# Varying a minibinder against a MYND-type domain-containing protein

The target is a MYND-type domain-containing protein from Agaricomycetes.

Target sequence: MASKRCSKCQSGYGEVKACSKCKTVWYCSQECQKAHWGIHKPLCRPYSPNEVWGIKLLCDADKAASKDNSGPVPGRFVHELVNNDHPVFKRGELCPVTELFGIPLLIYSAAVERGIDMPGQGNQPAVYLRIEPDDGFAPPRWQMFLPGSCIVVRRDKKPLLKATLEAIYAFHSKILEGAGYPESDGWAPIREYMTPAAFQFFSRDYFEKQEEKKRVGFDPFFEPL

Starting binder: MDEKYKEFLELFHVLIYLSFNVEEREVLKKISKAFKEFVKSGSKDFDKLFEKFEEILISSGLYSEEEVKEIIEDFKRKLRIMLKLLEES

Structure prediction before any mutation:
Amino acid sequence: MASKRCSKCQSGYGEVKACSKCKTVWYCSQECQKAHWGIHKPLCRPYSPNEVWGIKLLCDADKAASKDNSGPVPGRFVHELVNNDHPVFKRGELCPVTELFGIPLLIYSAAVERGIDMPGQGNQPAVYLRIEPDDGFAPPRWQMFLPGSCIVVRRDKKPLLKATLEAIYAFHSKILEGAGYPESDGWAPIREYMTPAAFQFFSRDYFEKQEEKKRVGFDPFFEPL
Amino acid sequence: MDEKYKEFLELFHVLIYLSFNVEEREVLKKISKAFKEFVKSGSKDFDKLFEKFEEILISSGLYSEEEVKEIIEDFKRKLRIMLKLLEES
């Protein structure tokens, strides 16, 4: 059984206390709670055991106008409160790269499930989430059918934050576009990069860069795992 | 502990690989070689390591002076994060 950690500083030592209103985040001190409030406030609501915070990952046709165009996926992520009976929990597909580095994501596309191919249903970030670690390609059904807007949740039912999913996307982009092994004549084996430690290091670095750019929601003390 | 430090150095090497795209492959080879030699030497003089990285970036002809400075500052930030992670463990 994993012990609770402070949602701000990730301390696992000593006593942590739940947010009294929502009980979905934990703090080692009032200082950490106050410092975290800007990130937590939009997700803070009375606890419901039948719901979990996920993200609706918008396809090309559904993508929203965004005031923050400095990120790699403007207008793609919408926080969504997902009921436990949503199809994603029974028919969602495991994202194998994020599983390797310790974030168990499920992704659900009704369009892929039904084999529907409609204009404007392209969703590159969704396809990236579904790549296989051994060769960097998504399964054929994700390539053949335009996925449309998808629902993404953590299988462990912890909240999924936009900033975390953006760091995950950025990590996938780096491993797909990187120099890899210079002696290789093609896509190099990238599985060695897909570890919890590598993602933790990458995400802390990524968050600091976004905070330097004054982007909202990238707390330098946040741990994605 | 020495083993944790070795693990963080391996991690830093992974982030070095992730910092260069396919068109920068020859630069990556030289940077990676310099880092491997630094690790093998047991040196902890990262300032000298980054001076060597800077020399390699400049000699490649691929980057402006401003771009070299940005790349080196990015590596220095990665080092700070690595040291912070080591301290927390």

All structures and binding effects here are computed predictions, not measurements.

## 1. Glycine at 74

Problem: Does glycine in place of Asp74 make the binder bind better?

Solution: No, predicted binding stays about the same, and the parent sequence is kept. Asp74, on helix 4, forms a salt bridge with target Lys209 but sits near the like-charged target Asp205. Glycine removes both attraction and repulsion, which may cancel out. Binder Glu88 also loses its bridge to target Arg204.

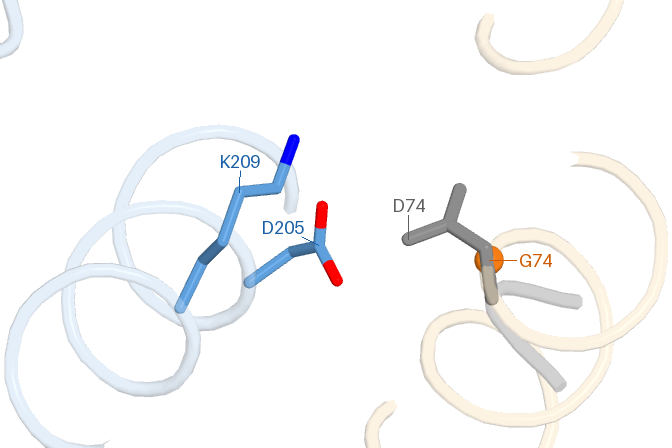
Glycine (orange) in place of Asp74 (gray), with target Asp205 and Lys209 in blue. Only one of the repeated predictions is pictured each time, with dashes for its possible hydrogen bonds; the description keeps to bonds found in a majority of the models.

## 2. Glutamate at 25, valine at 81

Problem: Is binding gained or reduced with glutamate in place of Arg25 and valine in place of Ile81?

Solution: Greatly reduced, by prediction, and the mutant cannot be placed reliably on the target. Arg25, on helix 2, only grazes target Ala179, Pro182 and Ser184, while Ile81, on helix 4, rests against target Phe201, Arg204, Asp205 and Glu208. Shortening that isoleucine could be costly, but either substitution may be responsible.

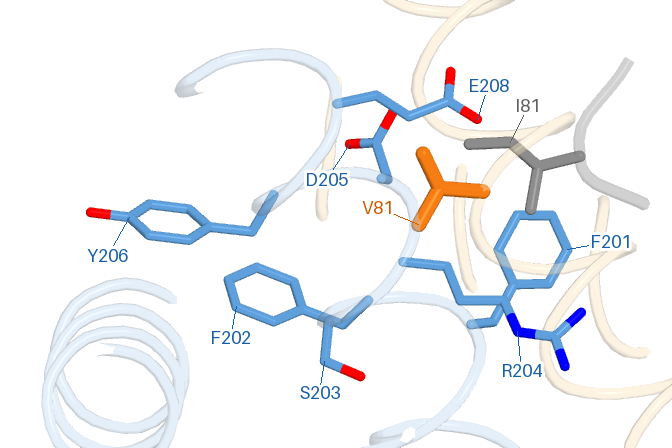
Valine in place of Ile81, overlaid on the parent's pose near target Phe201, Arg204, Asp205 and Glu208.

## 3. Tryptophan at 77

Problem: What's the verdict on tryptophan in place of Arg77?

Solution: Unfavourable, with far weaker predicted binding and no dependable bound arrangement. From helix 4, Arg77 pairs with target Asp205 and lies along target Lys209 despite their shared charge. Tryptophan cannot form that salt bridge, and its rigid rings may fit poorly among these charged side chains.

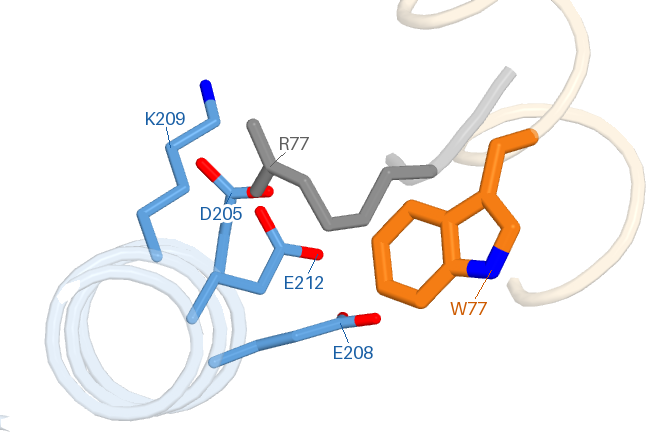
Tryptophan in place of Arg77, with target Asp205, Glu208, Lys209 and Glu212.

## 4. Asparagine at 74

Problem: Does asparagine in place of Asp74 raise binding?

Solution: It doesn't; it lowers predicted binding. The neutral amide only brushes target Lys209. Binder Arg77 gains a salt bridge to target Glu208, while binder Glu88 loses its own to target Arg204. Glycine gives up the same bridges without a penalty, so these contacts don't explain the drop.

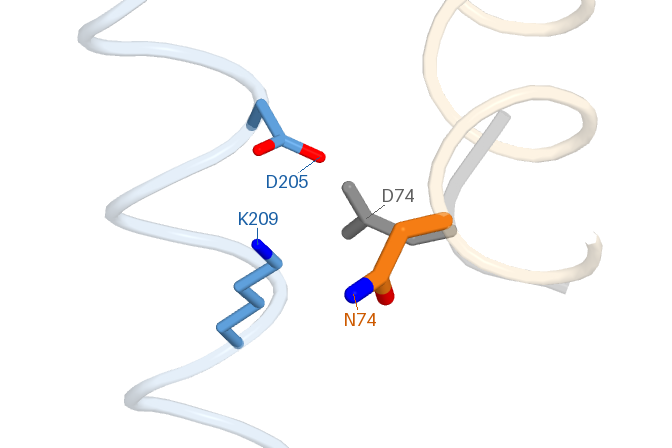
Asparagine in place of Asp74, with target Asp205 and Lys209.

## 5. Histidine at 29, valine at 81

Problem: Could histidine in place of Lys29 and valine in place of Ile81 give a tighter hold?

Solution: No, the modelled hold is far looser, with no trustworthy placement on the target. Lys29, on helix 2, has only glancing contact with target Pro182. Both mutants carrying Val81 fare badly, which suggests that isoleucine's extra carbon matters beside target Phe201, although valine is never tested alone.

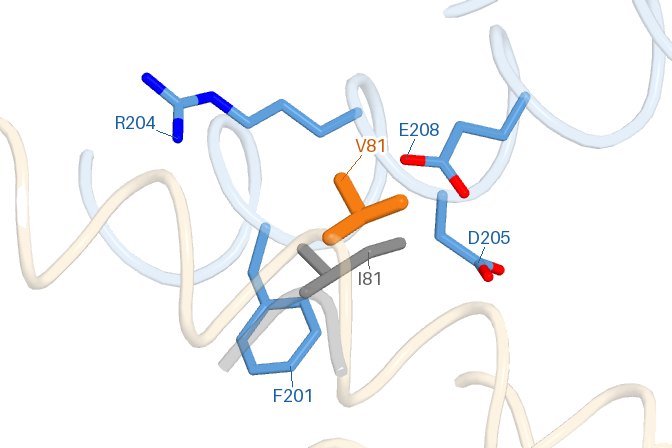
Valine in place of Ile81, overlaid on the parent's pose with target Phe201, Arg204, Asp205 and Glu208.

## 6. Leucine at 14

Problem: What happens to binding with leucine in place of Val14?

Solution: It improves greatly in the prediction, and this mutant becomes the parent sequence. On helix 1, leucine keeps valine's contact with target Tyr193 and also reaches target Ala198. Its neighbours shift too: binder Phe12, Tyr17 and Leu18 gain target Phe201, Gly180 and Phe202 respectively, while the latter two binder residues leave Tyr193. The longer nonpolar side chain probably seats the helix better on this hydrophobic surface.

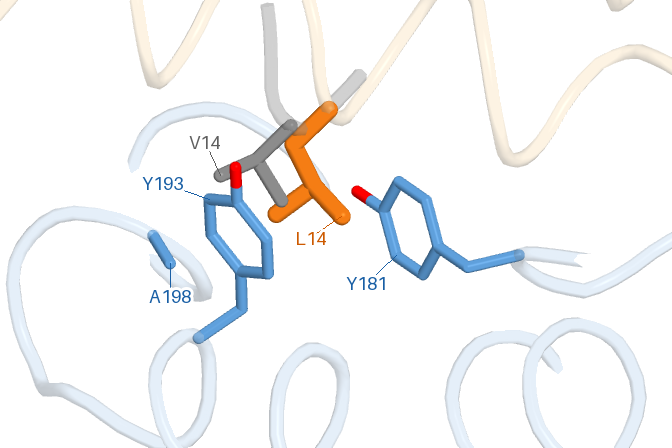
Leucine in place of Val14, with target Tyr181, Tyr193 and Ala198.

## 7. Valine at 78

Problem: Does valine in place of Lys78 make the binder bind better?

Solution: No, it is predicted to bind far worse, and its position on the target becomes uncertain. Lys78, on helix 4, presses against target Asp205 and forms a salt bridge with it, though target Lys209 is close. Valine lacks both the reach and the charge, and its branched shape may also unsettle the helix.

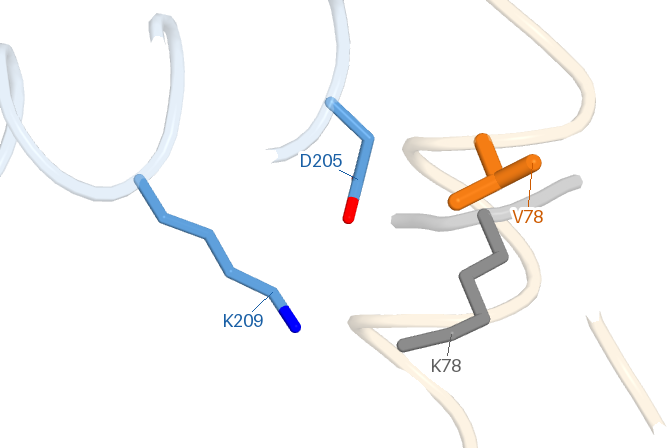
Valine in place of Lys78, with target Asp205 and Lys209.

## 8. Arginine at 29

Problem: Is binding gained or reduced with arginine in place of Lys29?

Solution: Neither; computed binding is roughly unchanged, and the parent sequence stays. Lysine just skims target Pro182, and arginine finds no lasting partner. Exchanging positive side chains at this lightly engaged position appears to matter little.

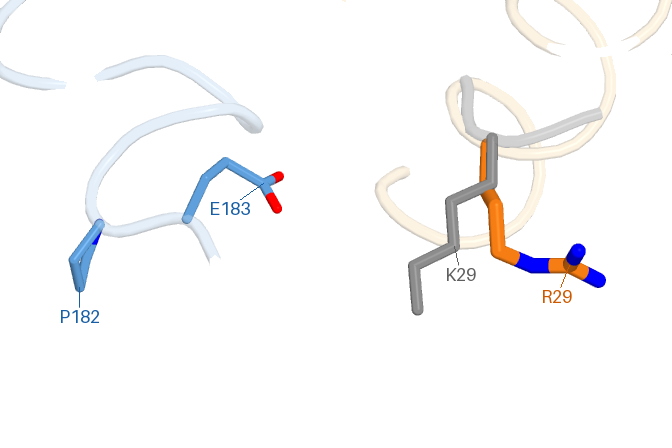
Arginine in place of Lys29, with target Pro182 and Glu183.

## 9. Glutamine at 15, lysine at 73

Problem: What's the verdict on glutamine in place of Leu15 and lysine in place of Glu73?

Solution: Favourable: predicted binding improves, and both enter the parent sequence. On helix 1, Gln15 keeps leucine's contacts with target Phe201 and Phe202, drops target Asp205, and adds a hydrogen bond to the backbone of target Ala198. Position 73, on helix 4, has no steady partner before or after. Elsewhere, binder Tyr17 and Leu28 meet target Pro182, binder Lys36 pairs with target Glu183, and binder Leu18 leaves target Ile175. The hydrogen bond may help, but neither substitution is tested alone.

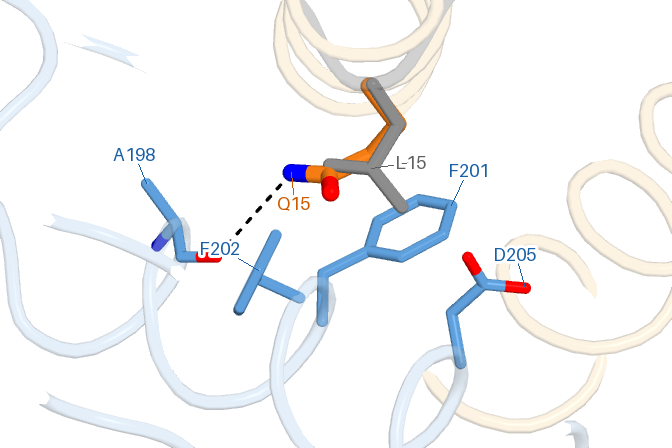
Glutamine in place of Leu15, with target Ala198, Phe201, Phe202 and Asp205.

## 10. Tryptophan at 15, aspartate at 88

Problem: Do tryptophan in place of Gln15 and aspartate in place of Glu88 raise binding?

Solution: They don't; they sharply lower predicted binding. Trp15 touches target Phe201, Phe202 and Asp205 but loses the hydrogen bond, and binder Phe12 comes away from Phe201. On helix 4, the shorter Asp88 loses the salt bridge to target Arg204. Crowding by tryptophan is plausible, though this mutant cannot separate the two effects.

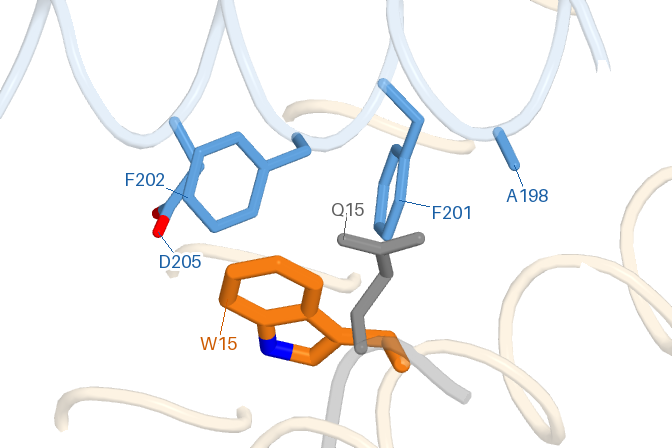
Tryptophan in place of Gln15, with target Ala198, Phe201, Phe202 and Asp205.

## 11. Lysine at 18

Problem: Could lysine in place of Leu18 give a tighter hold?

Solution: No, a looser hold is expected. Leu18, on helix 1, nestles against target Phe171 and Lys174. Lysine trades these for contact with target Tyr193 and a hydrogen bond to the backbone of target Ala179, which apparently do not make up for leucine's nonpolar fit.

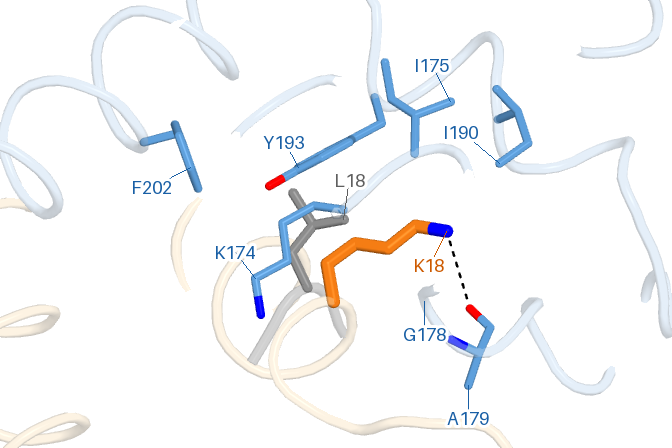
Lysine in place of Leu18, with target residues including Lys174, Ala179 and Tyr193.

## 12. Aspartate at 18

Problem: What happens to binding with aspartate in place of Leu18?

Solution: Predicted binding gets much weaker. Aspartate still touches target Lys174 but loses target Phe171, and binder Gln15 loses its hydrogen bond to target Ala198. With both charges faring worse than leucine, this spot seems to prefer a hydrophobic side chain.

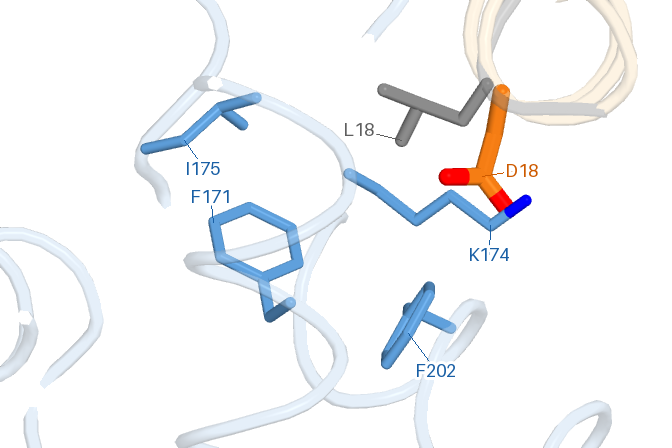
Aspartate in place of Leu18, with target Phe171, Lys174, Ile175 and Phe202.

## 13. Leucine at 88

Problem: Does leucine in place of Glu88 make the binder bind better?

Solution: No, modelled binding stays about the same, so Glu88 remains. Leucine gives up the salt bridge to target Arg204 and finds no stable replacement, while binder Tyr17 picks up target Ala179. That bridge, near the binder's end, looks dispensable.

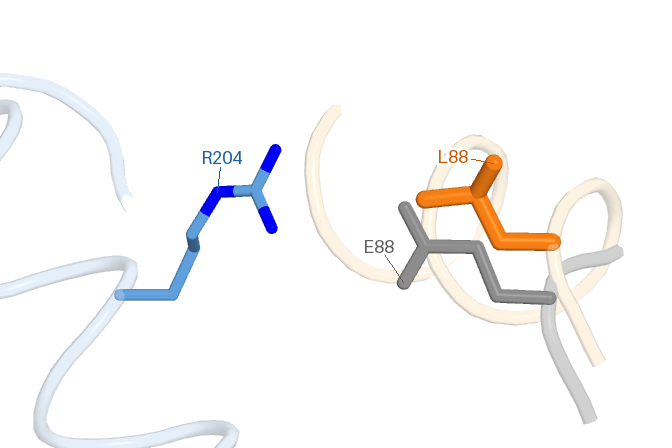
Leucine in place of Glu88, with target Arg204.

## 14. Valine at 17, methionine at 85

Problem: Is binding gained or reduced with valine in place of Tyr17 and methionine in place of Leu85?

Solution: Gained, by prediction, and both join the parent sequence. Each keeps its predecessor's partners: target Tyr181 and Pro182 for Val17 on helix 1, and target Gln200, Phe201 and Arg204 for Met85 on helix 4. Binder His13 now reaches Tyr181, while binder Asp74 nears the like-charged target Glu212. Compact valine may give the target loop room, or flexible methionine may fit more closely; their contributions cannot be separated.

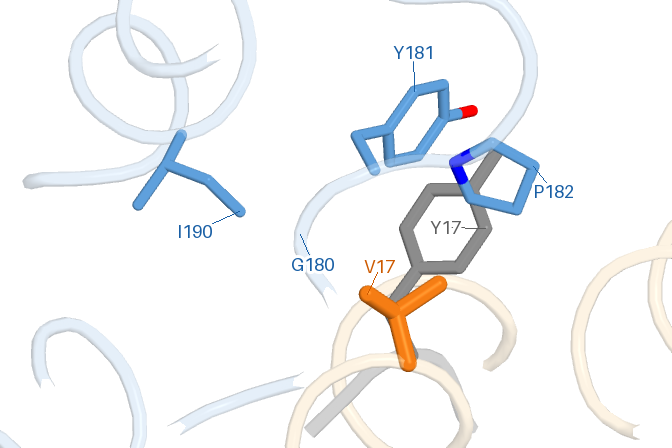
Valine in place of Tyr17, with target Gly180, Tyr181, Pro182 and Ile190.

## 15. Asparagine at 13, leucine at 20

Problem: What's the verdict on asparagine in place of His13 and leucine in place of Phe20?

Solution: Unfavourable, with weaker predicted binding. Asn13, on helix 1, loses histidine's contact with target Tyr181. Leu20, in a loop, loses a backbone-to-backbone hydrogen bond with target Ala179, presumably through a shift in the main chain. Binder Val22 gains Tyr181, but binder Leu28 and Ser32 leave target Pro182, and binder Leu18 leaves target Phe171. Together, the substitutions seem to disturb the fit around the target loop.

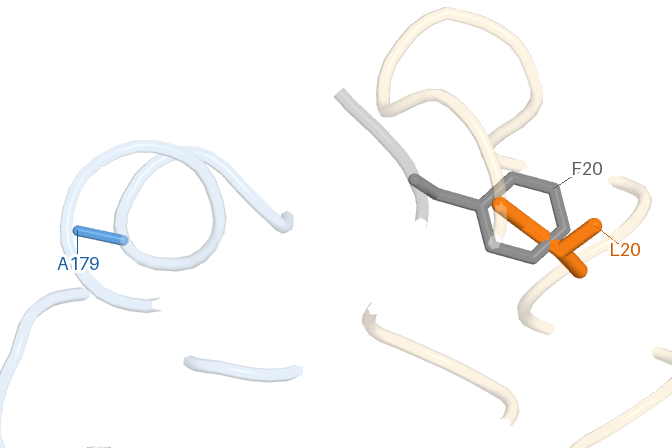
Leucine in place of Phe20, with target Ala179.

## 16. Serine at 22, aspartate at 88

Problem: Do serine in place of Val22 and aspartate in place of Glu88 raise binding?

Solution: They don't; computed binding is flat, and neither is kept. Loop position 22 only grazes target Glu177, Gly178 and Ala179 with either side chain. Asp88 loses glutamate's salt bridges to target Arg5 and Arg204, and binder Met85 leaves target Gln200. Tolerance of aspartate here points to Trp15 as the likelier problem in mutant 10.

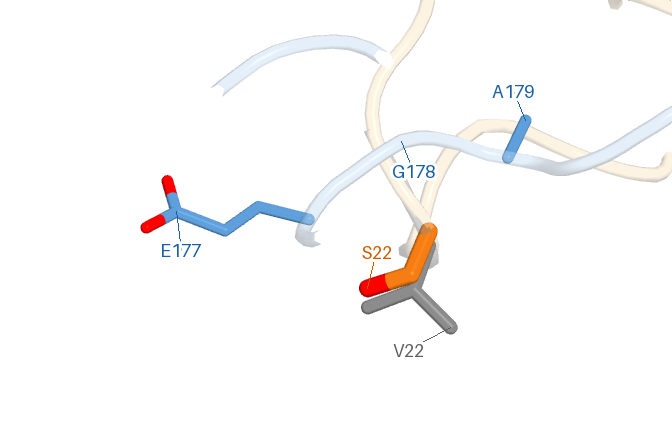
Serine in place of Val22, with target Glu177, Gly178 and Ala179.

## 17. Tyrosine at 15

Problem: Could tyrosine in place of Gln15 give a tighter hold?

Solution: No, the predicted hold is far looser. Tyrosine keeps the hydrogen bond to target Ala198 and the contacts with target Phe201 and Phe202. However, binder Leu11 and Phe12 both lose Phe201, and Leu11 also loses target Ala197. As with tryptophan, a bulky ring seems to push its neighbours off the target.

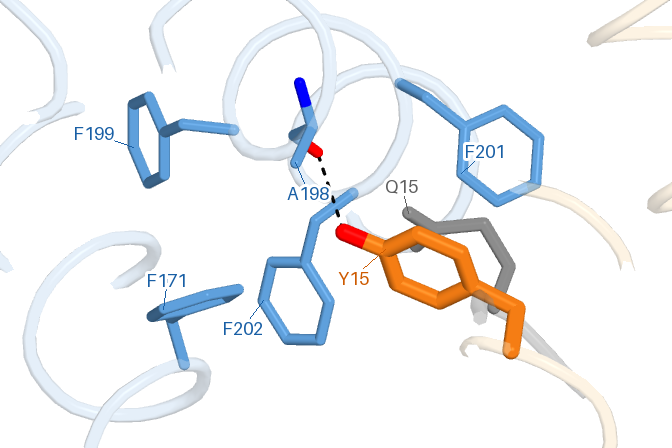
Tyrosine in place of Gln15, with target residues including Ala198, Phe201 and Phe202.

## What this target wants

The best design is mutant 14, predicted to bind far better than the start, with a confidently modelled interface. It carries Leu14, Gln15, Val17, Lys73 and Met85.

Final binder: MDEKYKEFLELFHLQIVLSFNVEEREVLKKISKAFKEFVKSGSKDFDKLFEKFEEILISSGLYSEEEVKEIIKDFKRKLRIMLKMLEES

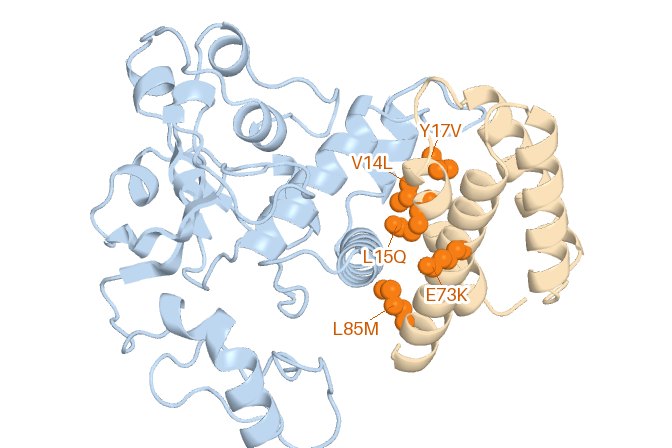
The final complex, with the target pale blue, the binder pale orange and side chains that differ from the start as orange spheres.

On binder helix 1, the predictions favor mostly nonpolar side chains: Leu11 against target Ala197, Ala198 and Phe201, leucine over valine at 14 against target Tyr193, and Leu18 against target Phe171, Lys174 and Ile175. Position 15 suits a slender residue such as glutamine, which can bond to the target backbone without crowding its neighbours.

The target loop from Ala179 to Glu183 is met by packing from binder His13, Val17 and Leu28, hydrogen bonds from binder Phe20 and Arg25, and a salt bridge from binder Lys36. The predictions favor keeping His13 and Phe20, tested only as a pair.

On helix 4, they favor long positive side chains at 77 and 78 facing target Asp205, and hydrophobic Ile81, Met82 and Met85 around target Phe201. Binder positions 22, 29 and 88 appear more forgiving. They disfavor large aromatics at 15, either charge at 18, asparagine at 74, hydrophobic replacements at 77 or 78 and, probably, a shorter side chain at 81.